Scientist: The target is the anaerobic ribonucleoside-triphosphate reductase-activating protein from Fusobacteriota, or possibly one domain of it, and the binder is a 63-residue minibinder.

Target: MKIIKIFKETISDGFGFRYSIYFSGCTHYCEGCHNHETWKGDIGRVLDEEYMDEIAREINGNSMLDGITLSGGDPFFNPEELLKFLGEIKARTHKNIWSYTGYTFENLLTDPVMRECLDYIDVLVDGKFQKTDYHPELHFRGSSNQRIIDVKESLKNDKIITLEF

Starting binder: RTLAEFLPELRRYAQQVAEDYVEQMAMGFGQRPPAPPDYDRIFDELQRYVAKMTRLWIEEQRQ

What does the site look like?

Colleague: It spans several strands and their neighbouring loops, which the binder meets with two helices and the loop between them. All structures and binding outcomes here are computed predictions, not laboratory measurements. Each variant is built on, and compared with, the best design so far, called the baseline.

Scientist: Binder Asp20, in the first helix, rests against target Phe7. What does D20K do?

Colleague: It is predicted to weaken binding greatly. The binder can't be placed reliably, so there are no contacts to explain why. Repulsion from the target's Lys5 or Lys8 is one possibility.

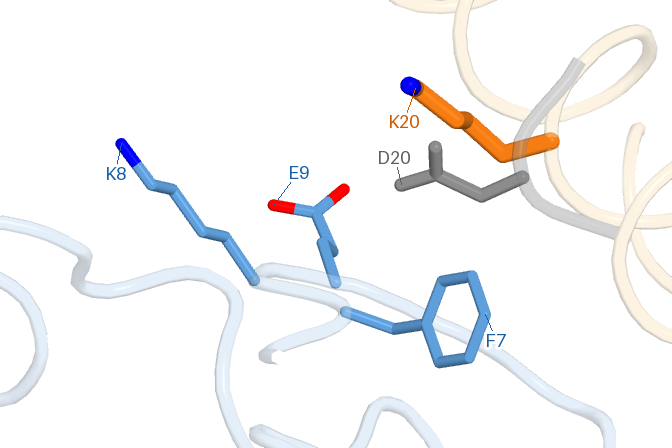
D20K near target Phe7, Lys8 and Glu9, with the old side chain gray, the new one orange and target residues blue. Dashes in these pictures mark polar contacts in a single prediction; the text counts only contacts that most of the models share.

Scientist: In the second helix, binder Lys52 lies against target Phe17 and Met64, hydrogen-bonds to the Met64 backbone and forms a salt bridge with Asp66. What about K52Y?

Colleague: That variant is a poorer predicted binder, and its placement is uncertain. Tyrosine has no positive charge to offer Asp66, which may matter.

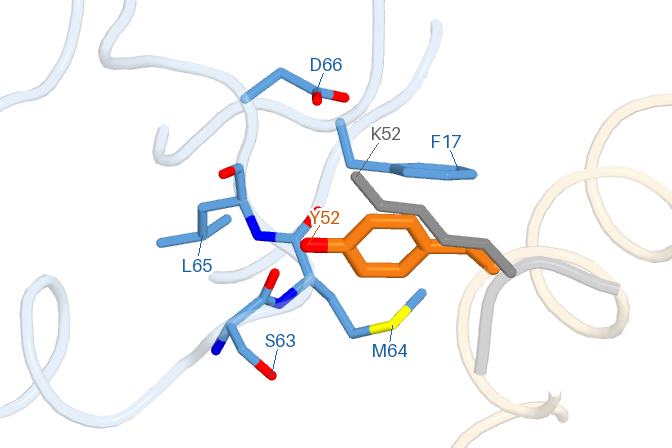
K52Y, laid onto the earlier design's pose, beside target Phe17, Met64 and Asp66.

Scientist: Phe29 in the binder's loop contacts target Tyr22 and Tyr100, while Glu45 in the second helix contacts target Ile11. How does F29A+E45G fare?

Colleague: It is predicted to bind much more tightly and becomes the baseline. Both new residues only graze the target, but binder Arg32 gains a hydrogen bond to target Tyr100, and binder Arg41 bonds to the backbone of target Glu137 and Leu138. Less bulk may let the binder settle better, though neither change can take the credit alone.

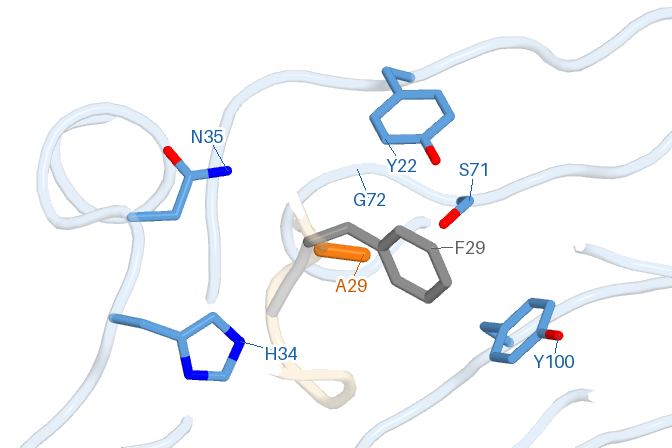
F29A among target Tyr22, His34, Ser71, Gly72 and Tyr100.

Scientist: Gln31 in the binder's loop touches target Gly102 and Lys128, and hydrogen-bonds with the Phe129 backbone and Gln146. Tyr49 in the second helix bonds to target Glu9 and touches Phe17 and Met64. And Q31H+Y49F?

Colleague: The pair is predicted to bind worse. His31 trades the Phe129 bond for bonds to target Asp74 and the Gly102 backbone, while Phe49 keeps Phe17 and Met64 but loses Glu9. Either loss could outweigh the gains.

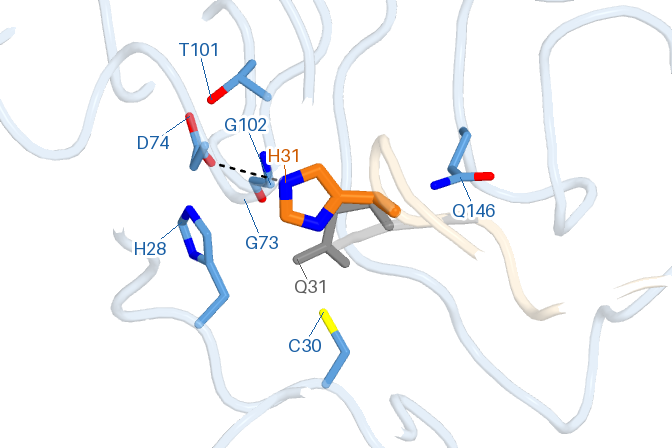
Q31H with target His28, Asp74, Gly102 and Gln146.

Scientist: I42V+K52R changes binder Ile42, which skims target Ile11 from the second helix, and the lysine paired with target Asp66. What happens?

Colleague: Predicted binding is essentially unchanged, so the baseline stays. Val42 remains marginal, and Arg52 reproduces the lysine's contacts. Another long, positive side chain seems acceptable there.

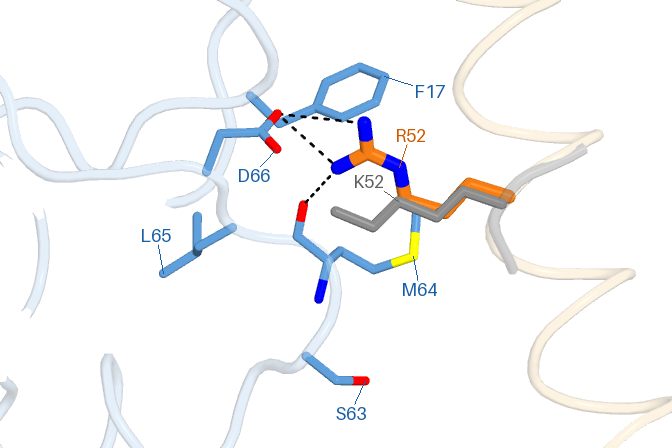
K52R beside target Phe17, Met64 and Asp66.

Scientist: And K52M, at that same lysine?

Colleague: It is predicted to bind far more weakly. Methionine still lies against target Phe17 and Met64, but the salt bridge and backbone hydrogen bond disappear, as do the bonds from binder Arg32 and Arg41 to the target backbone. Hydrophobic contact alone appears insufficient here.

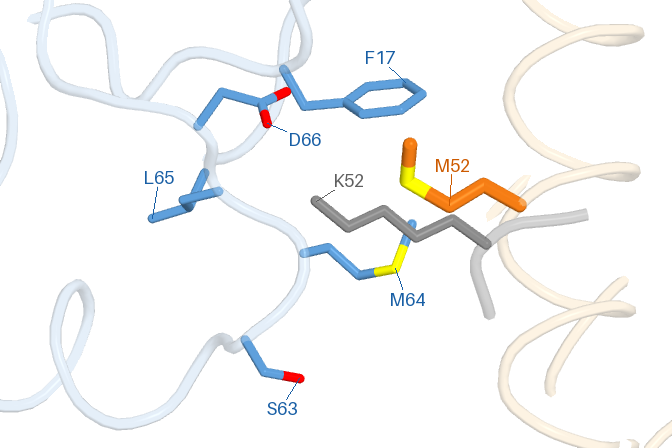
K52M with target Phe17, Met64 and Asp66.

Scientist: In the binder's loop, Ala29 lightly brushes target Tyr22, His34, Ser71 and Gly72, and Pro33 sits against target His34, Phe129 and Tyr134. What comes of A29F+P33V?

Colleague: It is a much poorer predicted binder. Phe29 meets Tyr22, but Val33 loses His34, and binder Arg41 loses its bond to target Glu137. Added bulk, the loss of proline's rigidity, or both may unsettle the loop.

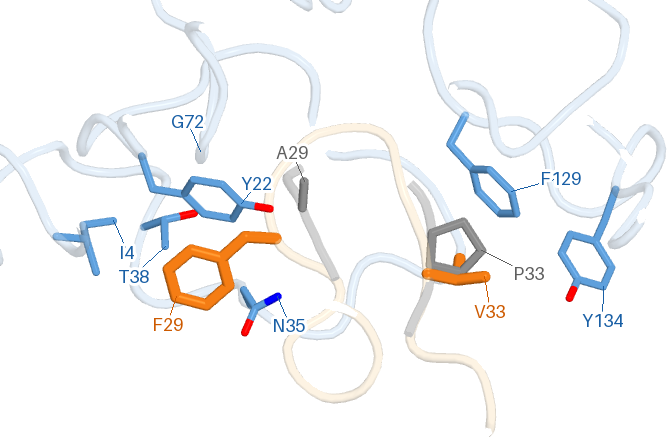
A29F+P33V near target Tyr22, Gly72, Phe129 and Tyr134.

Scientist: In the first helix, binder Tyr21 covers target Ile11 and Ser12, while binder Glu23 forms a salt bridge with target Lys5 and touches Phe7. What about Y21D+E23D?

Colleague: Together they are predicted to weaken binding sharply, and no dependable bound arrangement emerges. Aspartate is plausibly too polar to cover Ile11, or too short to reach Lys5.

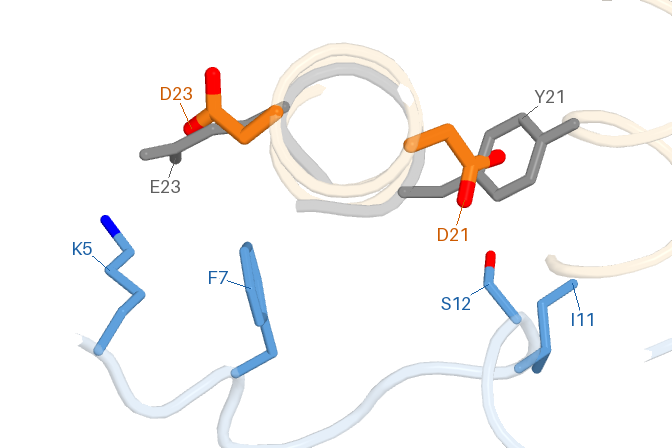
Y21D+E23D near target Lys5, Phe7, Ile11 and Ser12.

Scientist: How about D20Y+Y21K, replacing the aspartate on target Phe7 and the tyrosine on target Ile11 and Ser12?

Colleague: This variant is predicted to bind far worse. Its position on the target is also unresolved, so contacts can't tell us which change is responsible.

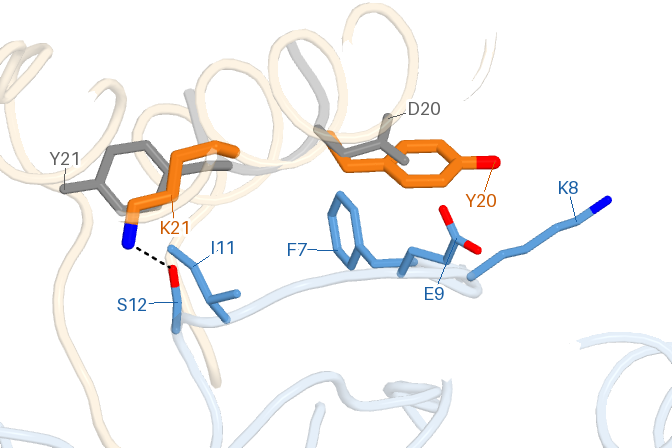
D20Y+Y21K beside target Phe7, Ile11 and Ser12.

Scientist: Arg32 in the binder's loop hydrogen-bonds to target Tyr100 and the Ser12 backbone, and touches Arg141. Binder Tyr49 bonds to target Glu9. What does R32K+Y49Q do?

Colleague: It is predicted to bind much more weakly. Lys32 keeps the Ser12 bond but merely touches Tyr100, and Gln49 loses Glu9. Arginine's branched tip may bridge partners that lysine cannot, though losing the tyrosine could matter as much.

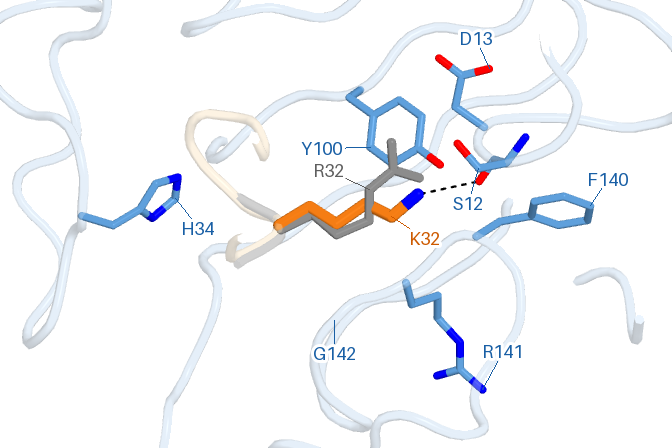
R32K among target Ser12, Tyr100 and Arg141.

Scientist: Take Q31R, at the binder glutamine that bonds with target Phe129 and Gln146. How does it compare?

Colleague: It is a poorer predicted binder. Arg31 gives up those bonds for one to the backbone of target Gly73. Binder Gly30 also loses its backbone bond to target Gly72, and binder Arg32 its bond to Tyr100. The longer side chain probably disturbs its neighbours.

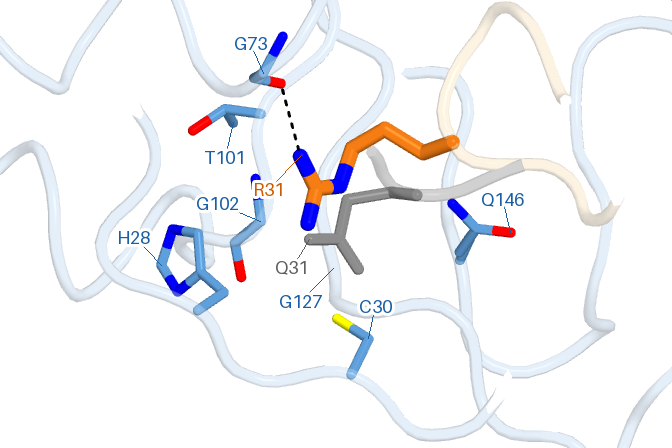
Q31R with target Gly73, Thr101, Gly102 and Gln146.

Scientist: Binder Val17, in the first helix, just reaches target Glu9 and Ile11, and binder Lys52 pairs with target Asp66. What of V17N+K52I?

Colleague: The combination is predicted to weaken binding greatly. Asn17 gains a bond to the Glu9 backbone, but Ile52 retains only the hydrophobic contacts, and binder Leu56 leaves target Ser63. That resembles K52M, although Asn17 may contribute.

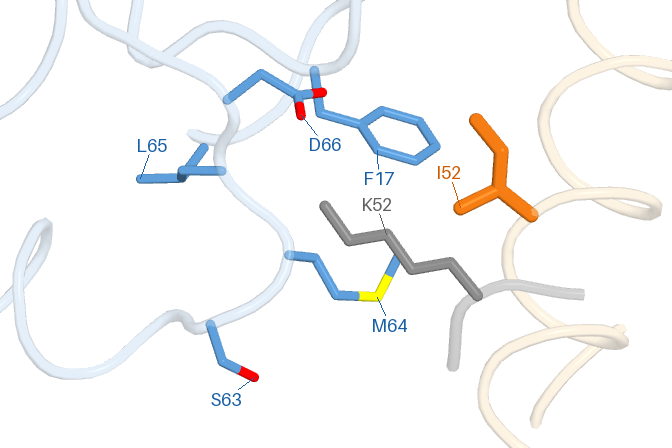
K52I near target Phe17, Ser63, Met64 and Asp66.

Scientist: Y21E+P33F replaces the tyrosine over target Ile11 and Ser12, and the proline against target His34, Phe129 and Tyr134. What is the result?

Colleague: It is a far poorer predicted binder. Glu21 bonds to Ser12 and the Ile11 backbone, but binder Gln24 loses its own Ser12 bond, and Phe33 loses His34. The new bonds may not repay the cost of partly burying a charge, or the loop may miss its proline.

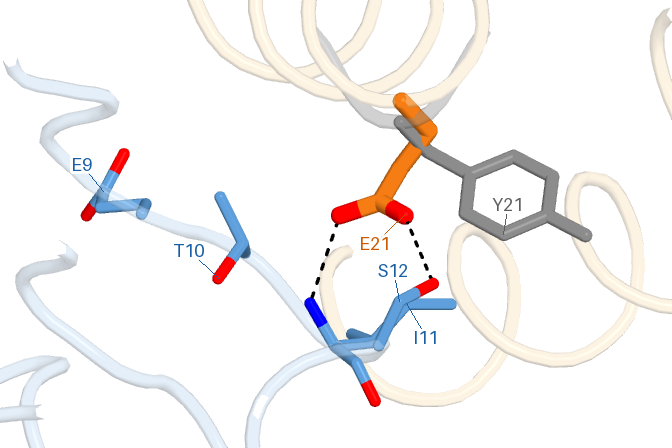
Y21E beside target Thr10, Ile11 and Ser12.

Scientist: And A29G+Q31R, changing the alanine near target Tyr22 and the glutamine bonded to target Phe129?

Colleague: That is predicted to bind worse. Gly29 makes little contact, Arg31 again reaches target Gly73, and the loop again loses its bonds to target Gly72 and Tyr100. Extra flexibility apparently doesn't make up for the arginine.

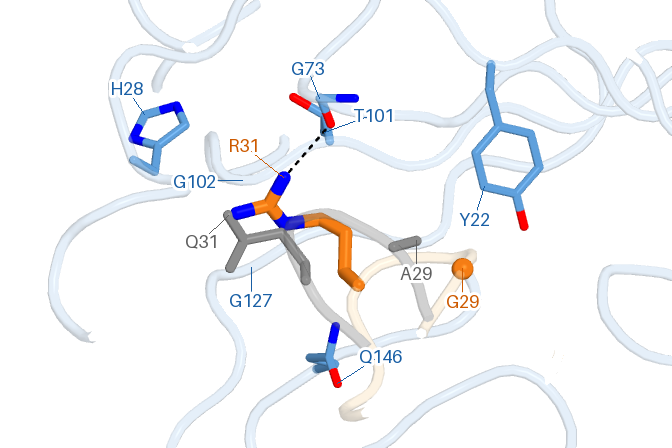
A29G+Q31R near target Tyr22, Gly73 and Thr101.

Scientist: What does D20G do to the binder, given that Asp20 rests on target Phe7?

Colleague: It is predicted to weaken binding. Gly20 hardly reaches Phe7, and binder Arg32 swaps its bond to target Ser12 for one to Tyr22. Removing the side chain likely costs contact surface, and glycine may loosen the helix.

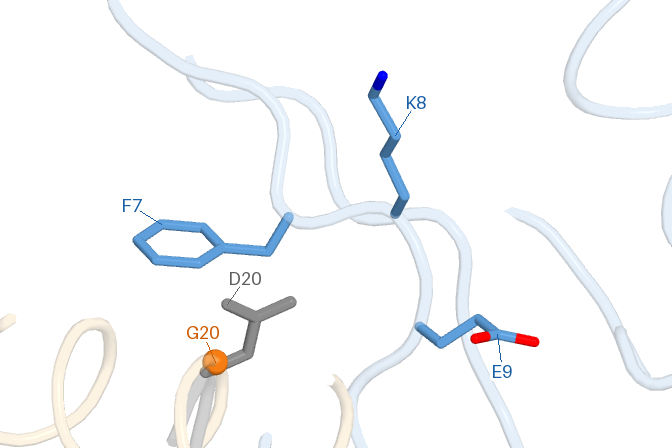
D20G with target Phe7, Lys8 and Glu9.

Scientist: Binder Ala29 sits lightly by target Tyr22, and Met53 in the second helix contacts target Met64. How does A29S+M53W do?

Colleague: It is predicted to bind more weakly. Ser29 makes only faint contacts and Trp53 still meets Met64, while binder Gln31 and Arg32 lose their bonds to target Phe129 and Tyr100, respectively. Either change might shift the loop.

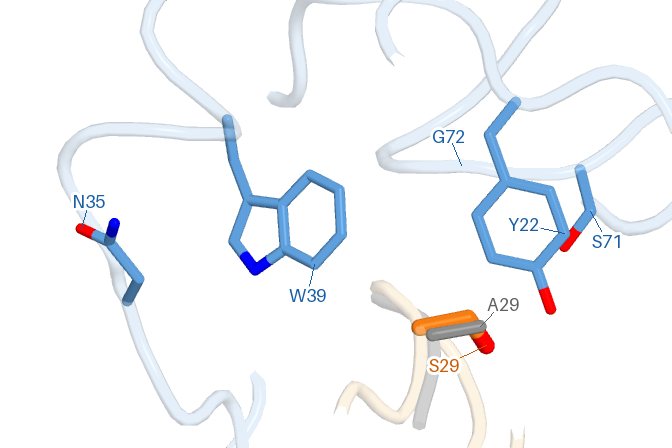
A29S among target Tyr22, Trp39, Ser71 and Gly72.

Scientist: Binder Met27, in the first helix, lies against target Lys5, Phe7 and Tyr22, and binder Ile42 skims target Ile11. What about M27L+I42L?

Colleague: It is a better predicted binder, and both changes are carried forward. Leu27 keeps Phe7 and Tyr22, exchanges Lys5 for target Trp39, and bonds through its backbone to target Asn35. Leu42 stays marginal. Leucine may suit that aromatic cluster, but its effect isn't isolated.

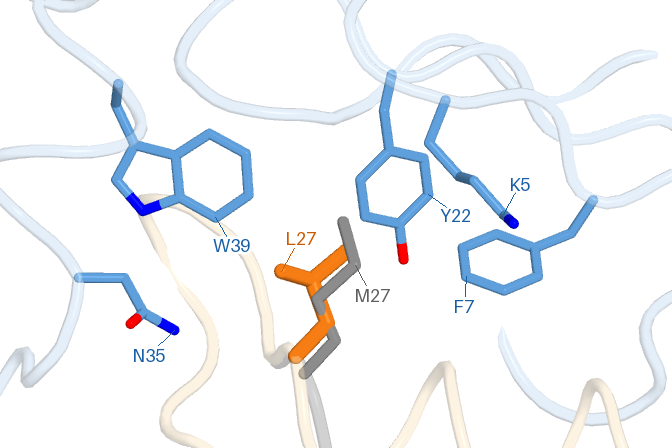
M27L with target Lys5, Phe7, Tyr22, Asn35 and Trp39.

Scientist: Binder Tyr13, in the first helix, makes only glancing contact with target Glu9. What does Y13R do?

Colleague: It is predicted to strengthen binding and joins the baseline. Arg13 forms a salt bridge with Glu9 and a hydrogen bond to target Asn62. Its reach and charge probably engage polar groups that tyrosine leaves largely unused.

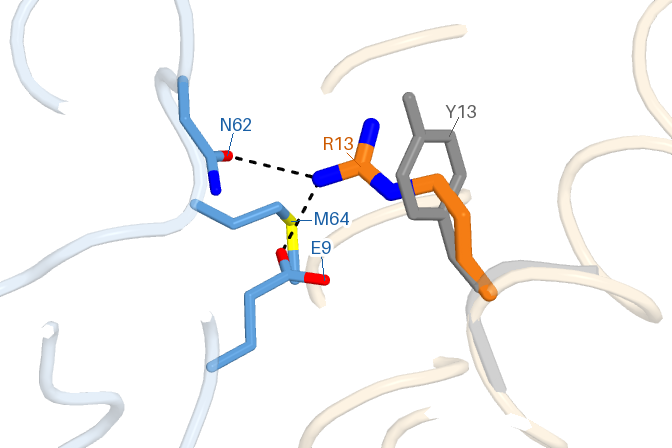
Y13R beside target Glu9, Asn62 and Met64.

Scientist: Which design is best overall?

Colleague: The one carrying Y13R+M27L+F29A+I42L+E45G. It is predicted to bind far better than the start, with a confidently modelled interface.

Its sequence: RTLAEFLPELRRRAQQVAEDYVEQMALGAGQRPPAPPDYDRLFDGLQRYVAKMTRLWIEEQRQ

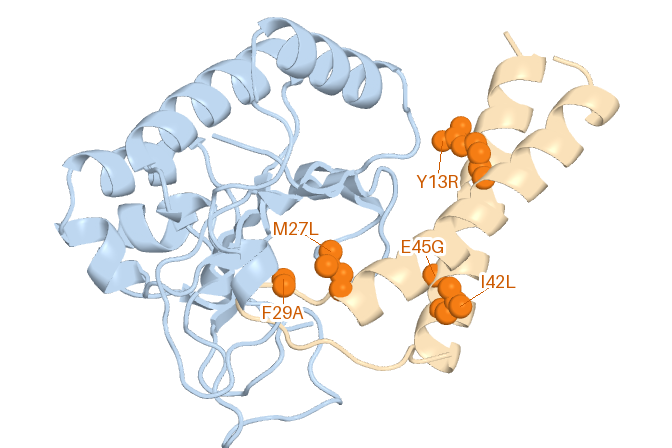
The whole final complex, with the target pale blue, the binder pale orange and side chains that differ from the start as orange spheres.

Scientist: So what does this target want from a binder?

Colleague: In the first helix, the predictions favor arginine at 13 for target Glu9 and Asn62, Asp20 against target Phe7, and an aromatic Tyr21 over target Ile11. The best design also keeps Glu23 paired with target Lys5 and Gln24 bonded to target Ser12, Asp13 and Tyr22, and puts leucine at 27 among the target's aromatic rings.

In the binder's loop, they favor a small alanine at 29, with Gly30, Gln31 and Arg32 supplying hydrogen bonds and Pro33 against target His34, Phe129 and Tyr134. In the second helix, they favor Arg41 reaching the target backbone, Tyr49 bonded to target Glu9, and lysine or arginine at 52, which offers both a hydrophobic stem for target Phe17 and Met64 and a charged tip for Asp66.

They disfavor an uncharged residue at binder position 52, lysine or glycine at 20, and arginine at 31. Charge at 21, bulk at 29 and replacing Pro33 also look unfavorable, though that evidence comes from paired changes. Above all, the predictions favor new contacts that leave the existing hydrogen bonds intact.